A binder for this site on a Streptomyces response regulator had to cover a nonpolar patch spread over two helices, while accommodating the charged side chains at its rim and the exposed backbone where one helix ends in a loop.

Target sequence: MLVVDDEPHLREQLTQTFLLAGYRVTCAAGGVQALNAAVAEPPDLVVLDVGLPDIDGWEVARQLRRLGRGGPVLFLTTGPAPTEADDPLGEFGGRTGDARIPKPLRLEEVVRRASEALAAENAEGG

Starting minibinder, 66 residues: SSEEEEEEERVLREIRRRLRRFKETGDEEELREFNRRNREMFIRIFFSNEEFRKEAFEILRERREQ

Folding the sequences together gives this model.
């Protein structure tokens, strides 16, 4: 999985928790780094903060989908209201396997949603 | 249910045993492998037991900092 967040404490907590749970984790502090990581090694899930310093997280998700990289995306958002960059083509939300978790974040909810998303992908394949 | 609580306690004991070995040796392989095989129960325990969660994060931080 790929964890994308520019906040170092949250990024570390997420990464350490997923690593401890036995996931393979790549992390990125920004949108450019996230795209480069996904091209190098396509993740099966992306945990993505929309408030990145270089590229809007919604745009990162669009680029990942355009490239066929990244699988489902778990968005870490500041609120329920989408911006124009969020979903111009109706590409994200509950009907695409993607999900949103509004801030302030509960680490447990993020980890559970990510675990459930990965488990659902395997169940559909089986 | 009582069966879930008993299994949770058993799994927690197994995790703590491996966590102590990781603290002593720095070798995380056995701990992560056990948690991978028991992932749903690990996640449940990790977030329901604040004391364990704090212990685990402290050990991880110490090993990364040397």

The binder's second helix lay against target T17, L20, A21 and V111 and hydrogen-bonded to the backbone from L19 to Y23, while its third helix met target Q16 and L20. All structures and changes in binding described here were predicted, not measured. Each mutant was made from, and compared with, the best design so far, called the incumbent.

The first mutant combined R44K and F46Q in helix 2. R44 grazed target R112, while F46 rested on target T17 and L20. The pair was predicted to destabilize the complex severely, and no reliable binding geometry emerged. Replacing a nonpolar ring with an amide probably cost more than the conservative change at 44.

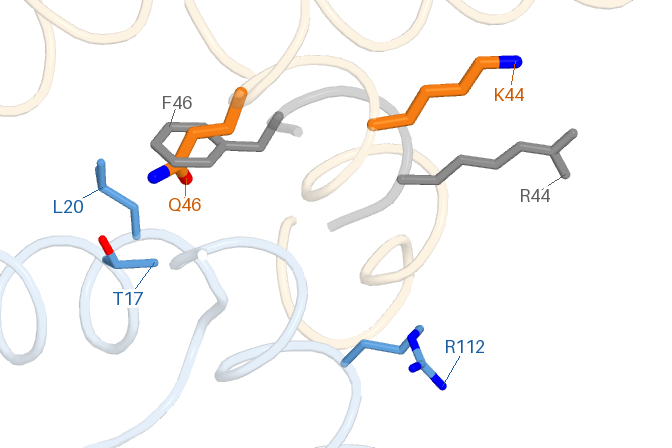
F46Q and R44K near target T17, L20 and R112, with old side chains gray, new ones orange and target residues blue. Here and below, any dashes link polar atoms that lie close in one sampled model; the text follows the consensus of the predictions, so the two can differ.

Next came N35G in helix 2 and L60F in helix 3. N35 hydrogen-bonded to the target's L20 backbone and touched A21; L60 lay against target Q16 and L20. Predicted affinity hardly changed, and the incumbent stayed. G35 gave up the hydrogen bond, while F60 and binder E28 and L31 reached target L19, so gains and losses may have cancelled.

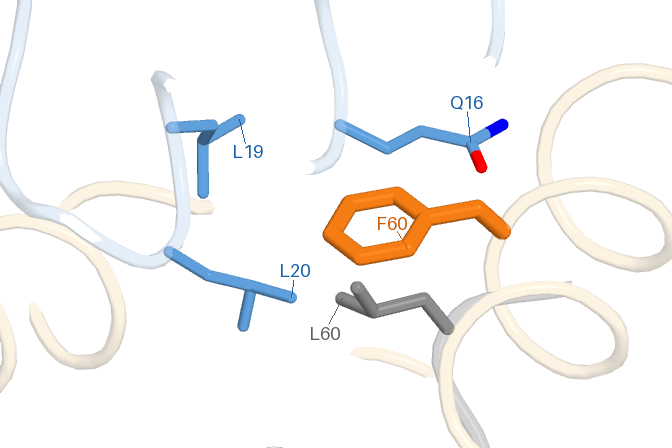
L60F beside target Q16, L19 and L20.

R32P and F46L changed the arginine that hydrogen-bonded to the target backbone at L19 and Y23, and the ring over target T17 and L20. A steep fall in affinity was expected. The binder could not be placed with confidence; proline probably disturbed helix 2, and leucine may have been too small.

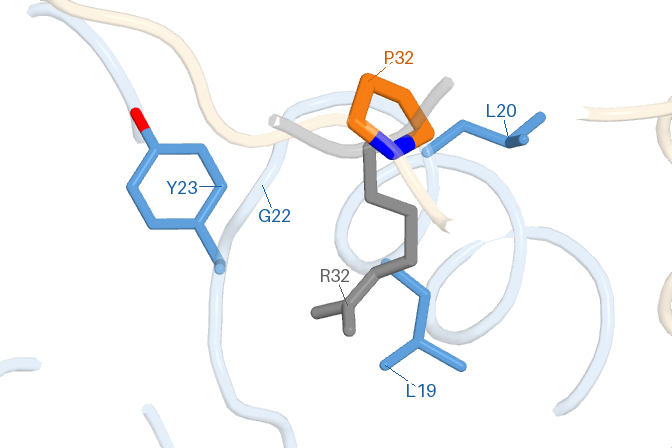
R32P beside target L19, L20, G22 and Y23.

R32D altered the same backbone-binding arginine, together with F57N, at a helix 3 ring that touched target Q16. These mutations were predicted to destabilize the complex greatly, leaving its arrangement uncertain. Aspartate cannot donate hydrogen bonds as arginine does, and asparagine offers little nonpolar surface, so either could have been responsible.

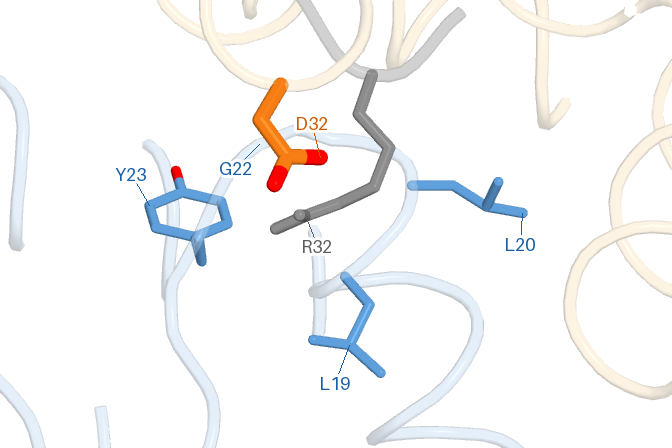
R32D near target L19, L20, G22 and Y23.

E30P, at a helix 2 position without lasting target contact, was paired with N35G, at the asparagine bonded to target L20. Affinity was expected to drop sharply, and no dependable structure resulted. Since G35 had been tolerated earlier, suspicion fell on proline, which lacks the amide hydrogen used in helical bonding.

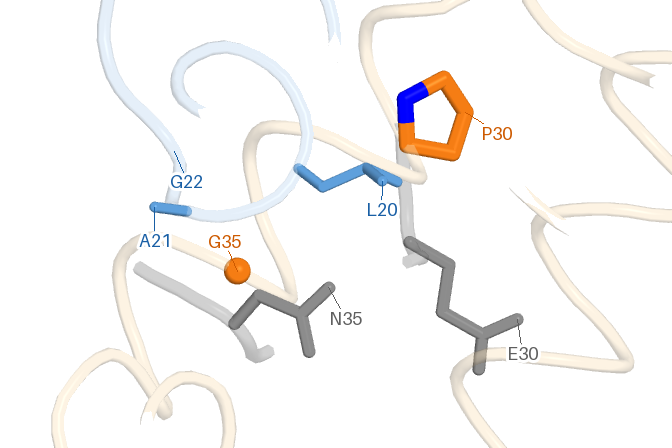
N35G and E30P with target L20, A21 and G22.

N35V and R36W replaced that asparagine and its neighbor, which brushed target A21 and G22. Strong destabilization was predicted, with no credible docking. A branched valine or a bulky indole may have crowded the end of the target helix.

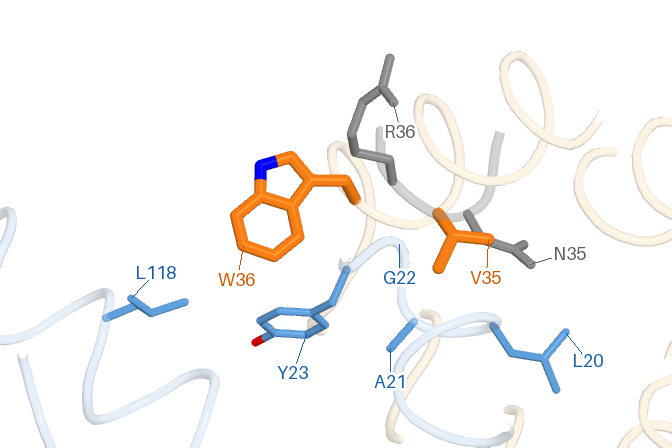
N35V and R36W with target L20 to Y23 and L118.

Another mutant carried F47I and R64S. F47 contacted target T17, L107, E108 and V111, and R64, in helix 3, touched target Q16. The complex was predicted to be about as stable as before, so neither mutation was kept. I47 met target R112, S64 hydrogen-bonded to target E12, and binder F46 exchanged target L20 for E108 and V111, perhaps covering for the missing ring.

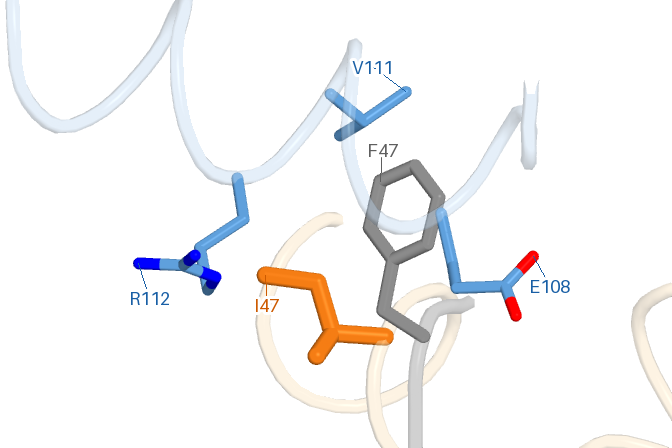
F47I near target E108, V111 and R112, with the old binder superimposed on the new pose.

R32K and F46Y made conservative changes to the arginine at the target's L19 and Y23 backbone and the ring on T17 and L20. They were expected to reduce affinity greatly, and the binding mode was unresolved. Lysine's shorter reach or a buried tyrosine hydroxyl could each explain this.

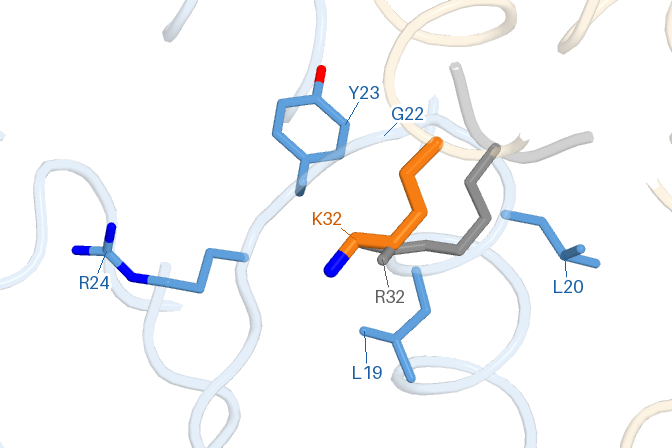
R32K beside target L19, L20 and G22 to R24.

E50P and E58R replaced two helix 3 glutamates, neither in steady contact with the target. This mutant was predicted to stabilize the complex and became the incumbent. The new residues made no steady contact either, so direct interactions did not explain the gain. Proline may have suited the start of the helix, or the loss of negative charge may have helped.

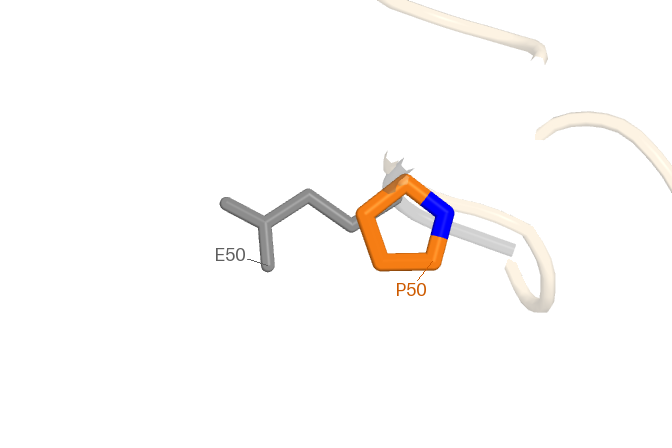
E50P, with no target residue near enough to show.

On this background came R36K and F42E. R36 now shared a backbone-to-backbone hydrogen bond with target A21, and F42, also in helix 2, covered target L20 and A21. The prediction was a large loss of affinity, without a trustworthy pose. Lysine retains the same backbone, so burying glutamate against nonpolar residues was the likelier cause.

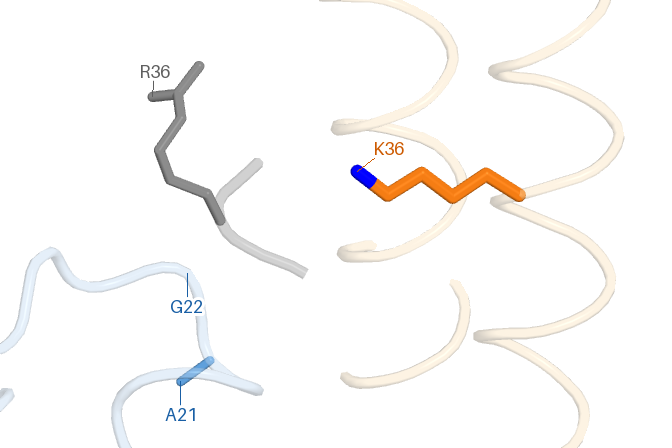
R36K near target A21 and G22, overlaid on the incumbent's pose.

R36W and R39G changed the residue bonded to target A21 and, a turn along, an arginine that hydrogen-bonded to the target's A21 and G22 backbone and leaned on Y23. The complex was predicted to be heavily destabilized, and its contacts could not be assigned. Losing R39's hydrogen bonds was a plausible cause, as was tryptophan's bulk.

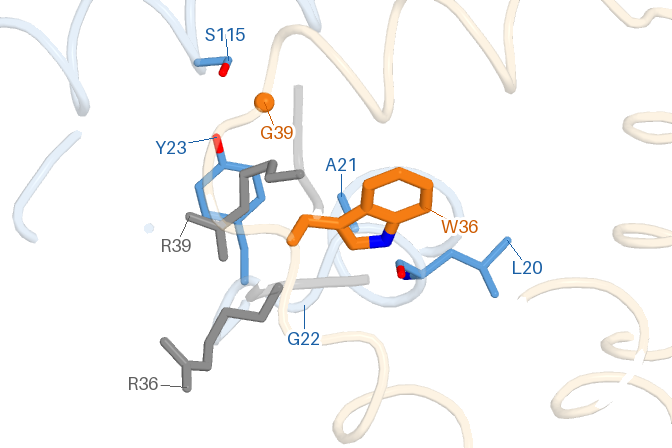
R39G and R36W near target L20 to Y23 and S115, overlaid on the incumbent's pose.

N35G and L60F were then tried alongside P50 and R58. N35 still bonded to the target's L20 backbone, and L60 still touched target Q16 and L20. This time the pair was expected to enhance affinity, and both were carried forward. F60, E28 and L31 again reached target L19, and binder R32 settled against target Y23. Glycine may have allowed a closer approach while the ring covered more surface, although the similar contacts did not reveal why the background mattered.

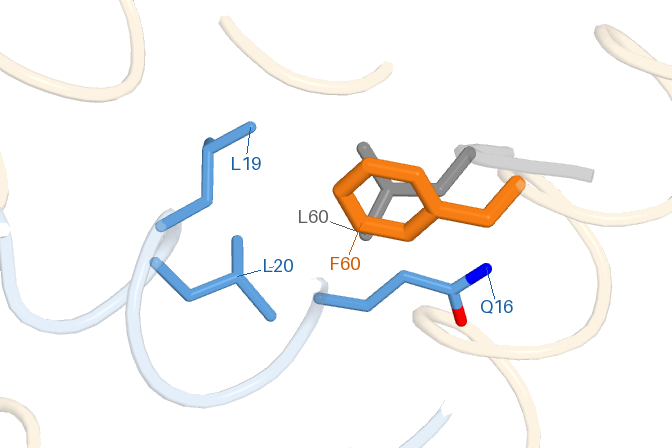
L60F with target Q16, L19 and L20.

E28A and R36A shortened helix 2 residues lying against target L19 and G22, respectively. Little change in affinity was expected, and the incumbent remained. Both alanines kept those contacts, suggesting that long side chains were unnecessary there, although binder R32 and R39 lost hydrogen bonds to the target loop.

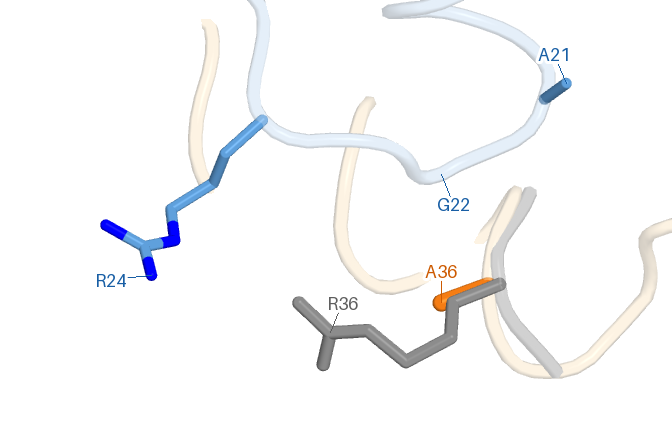
R36A near target A21, G22 and R24.

G35F and A56V enlarged two small residues: G35 skimmed target L20, A21 and G22, and A56, in helix 3, just reached L20. Together they were predicted to destabilize the complex drastically. No convincing pose remained, probably because one or both sites lacked room.

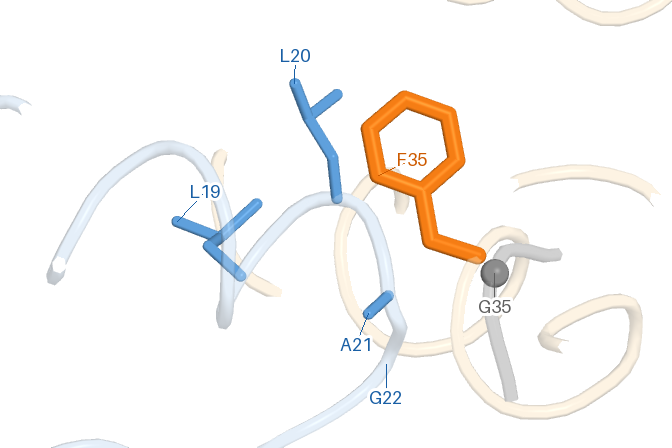
G35F near target L19 to G22, overlaid on the incumbent's pose.

F47H and R64A replaced a ring now lying on target E108 and V111 and an arginine now salt-bridged to target E12. Stabilization was predicted, and this mutant became the incumbent. H47 touched target E108, A64 had no lasting contact, binder F46 gained target E108, and the binder's own L19, in helix 1, met target L20. A polar ring may have suited the charged rim, though neither mutation was tested alone.

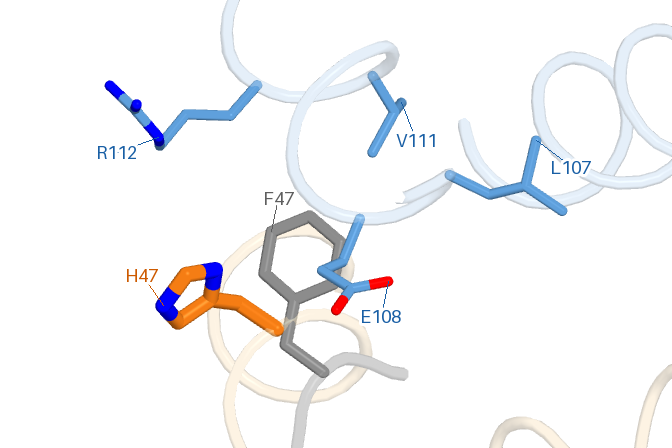
F47H beside target L107, E108, V111 and R112.

F42Y and F57S altered the ring over target L20 and A21 and the one now against target Q13 and L107. Much lower affinity was expected, and the binder found no well-defined position. Both mutations put hydroxyls where nonpolar rings had packed, which probably made burial costly.

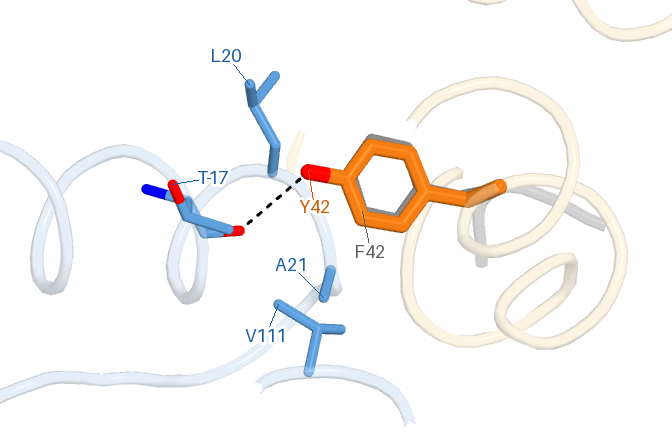
F42Y among target T17, L20, A21 and V111.

A56M and F57L changed the alanine at the edge of target L20 and the ring on target Q13 and L107. They were predicted to reduce affinity substantially. M56 nevertheless packed against target T17 and L20, and L57 kept the ring's partners, but binder E29 lost its salt bridge to target R24 and binder R32 its packing on Y23. Methionine may have levered the binder away from the loop.

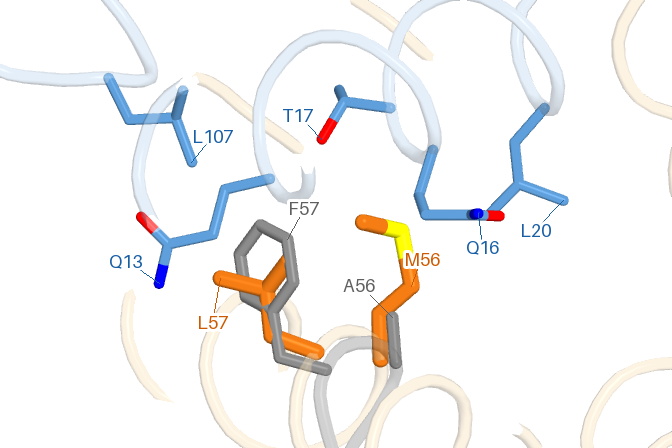
F57L and A56M with target Q13, Q16, T17, L20 and L107.

The best design thus carried N35G, F47H, E50P, E58R, L60F and R64A, and was predicted to form a far more stable complex than the starting binder.

Final sequence: SSEEEEEEERVLREIRRRLRRFKETGDEEELREFGRRNREMFIRIFHSNPEFRKEAFRIFRERAEQ

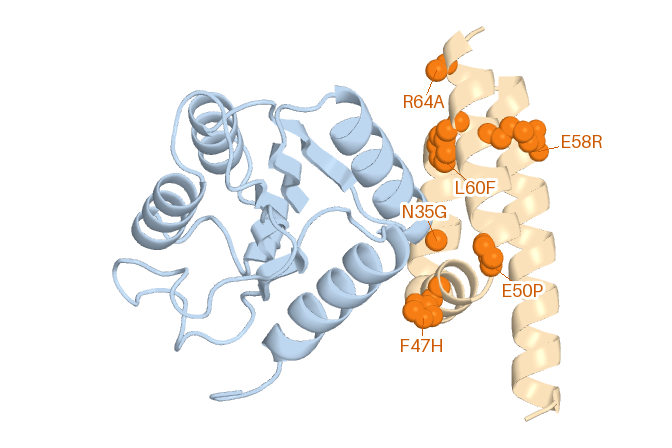
The final complex, with the target pale blue, the binder pale orange and side chains that differ from the start as orange spheres.

The predictions favored phenylalanines across the target's helices: binder F42 on target L20 and A21, F46 on T17, L107 and E108, F57 on Q13 and L107, and F60 on Q16, L19 and L20. Around them, binder R32 and R39 hydrogen-bonded to the exposed target backbone, while binder E29 and R53 formed salt bridges with target R24 and E108. Small residues were preferred at binder positions 35 and 56, whereas 28, 36 and 64 accepted alanine and 47 accepted histidine. Proline at 50 with arginine at 58 was favored away from the interface.

Because mutations came in pairs, individual roles remained inferences. With that limit, the predictions argued against proline within helix 2, bulk at 35, 36 or 56, and replacing the arginines at 32 and 39 or the rings at 42, 46 and 57, even with close chemical relatives.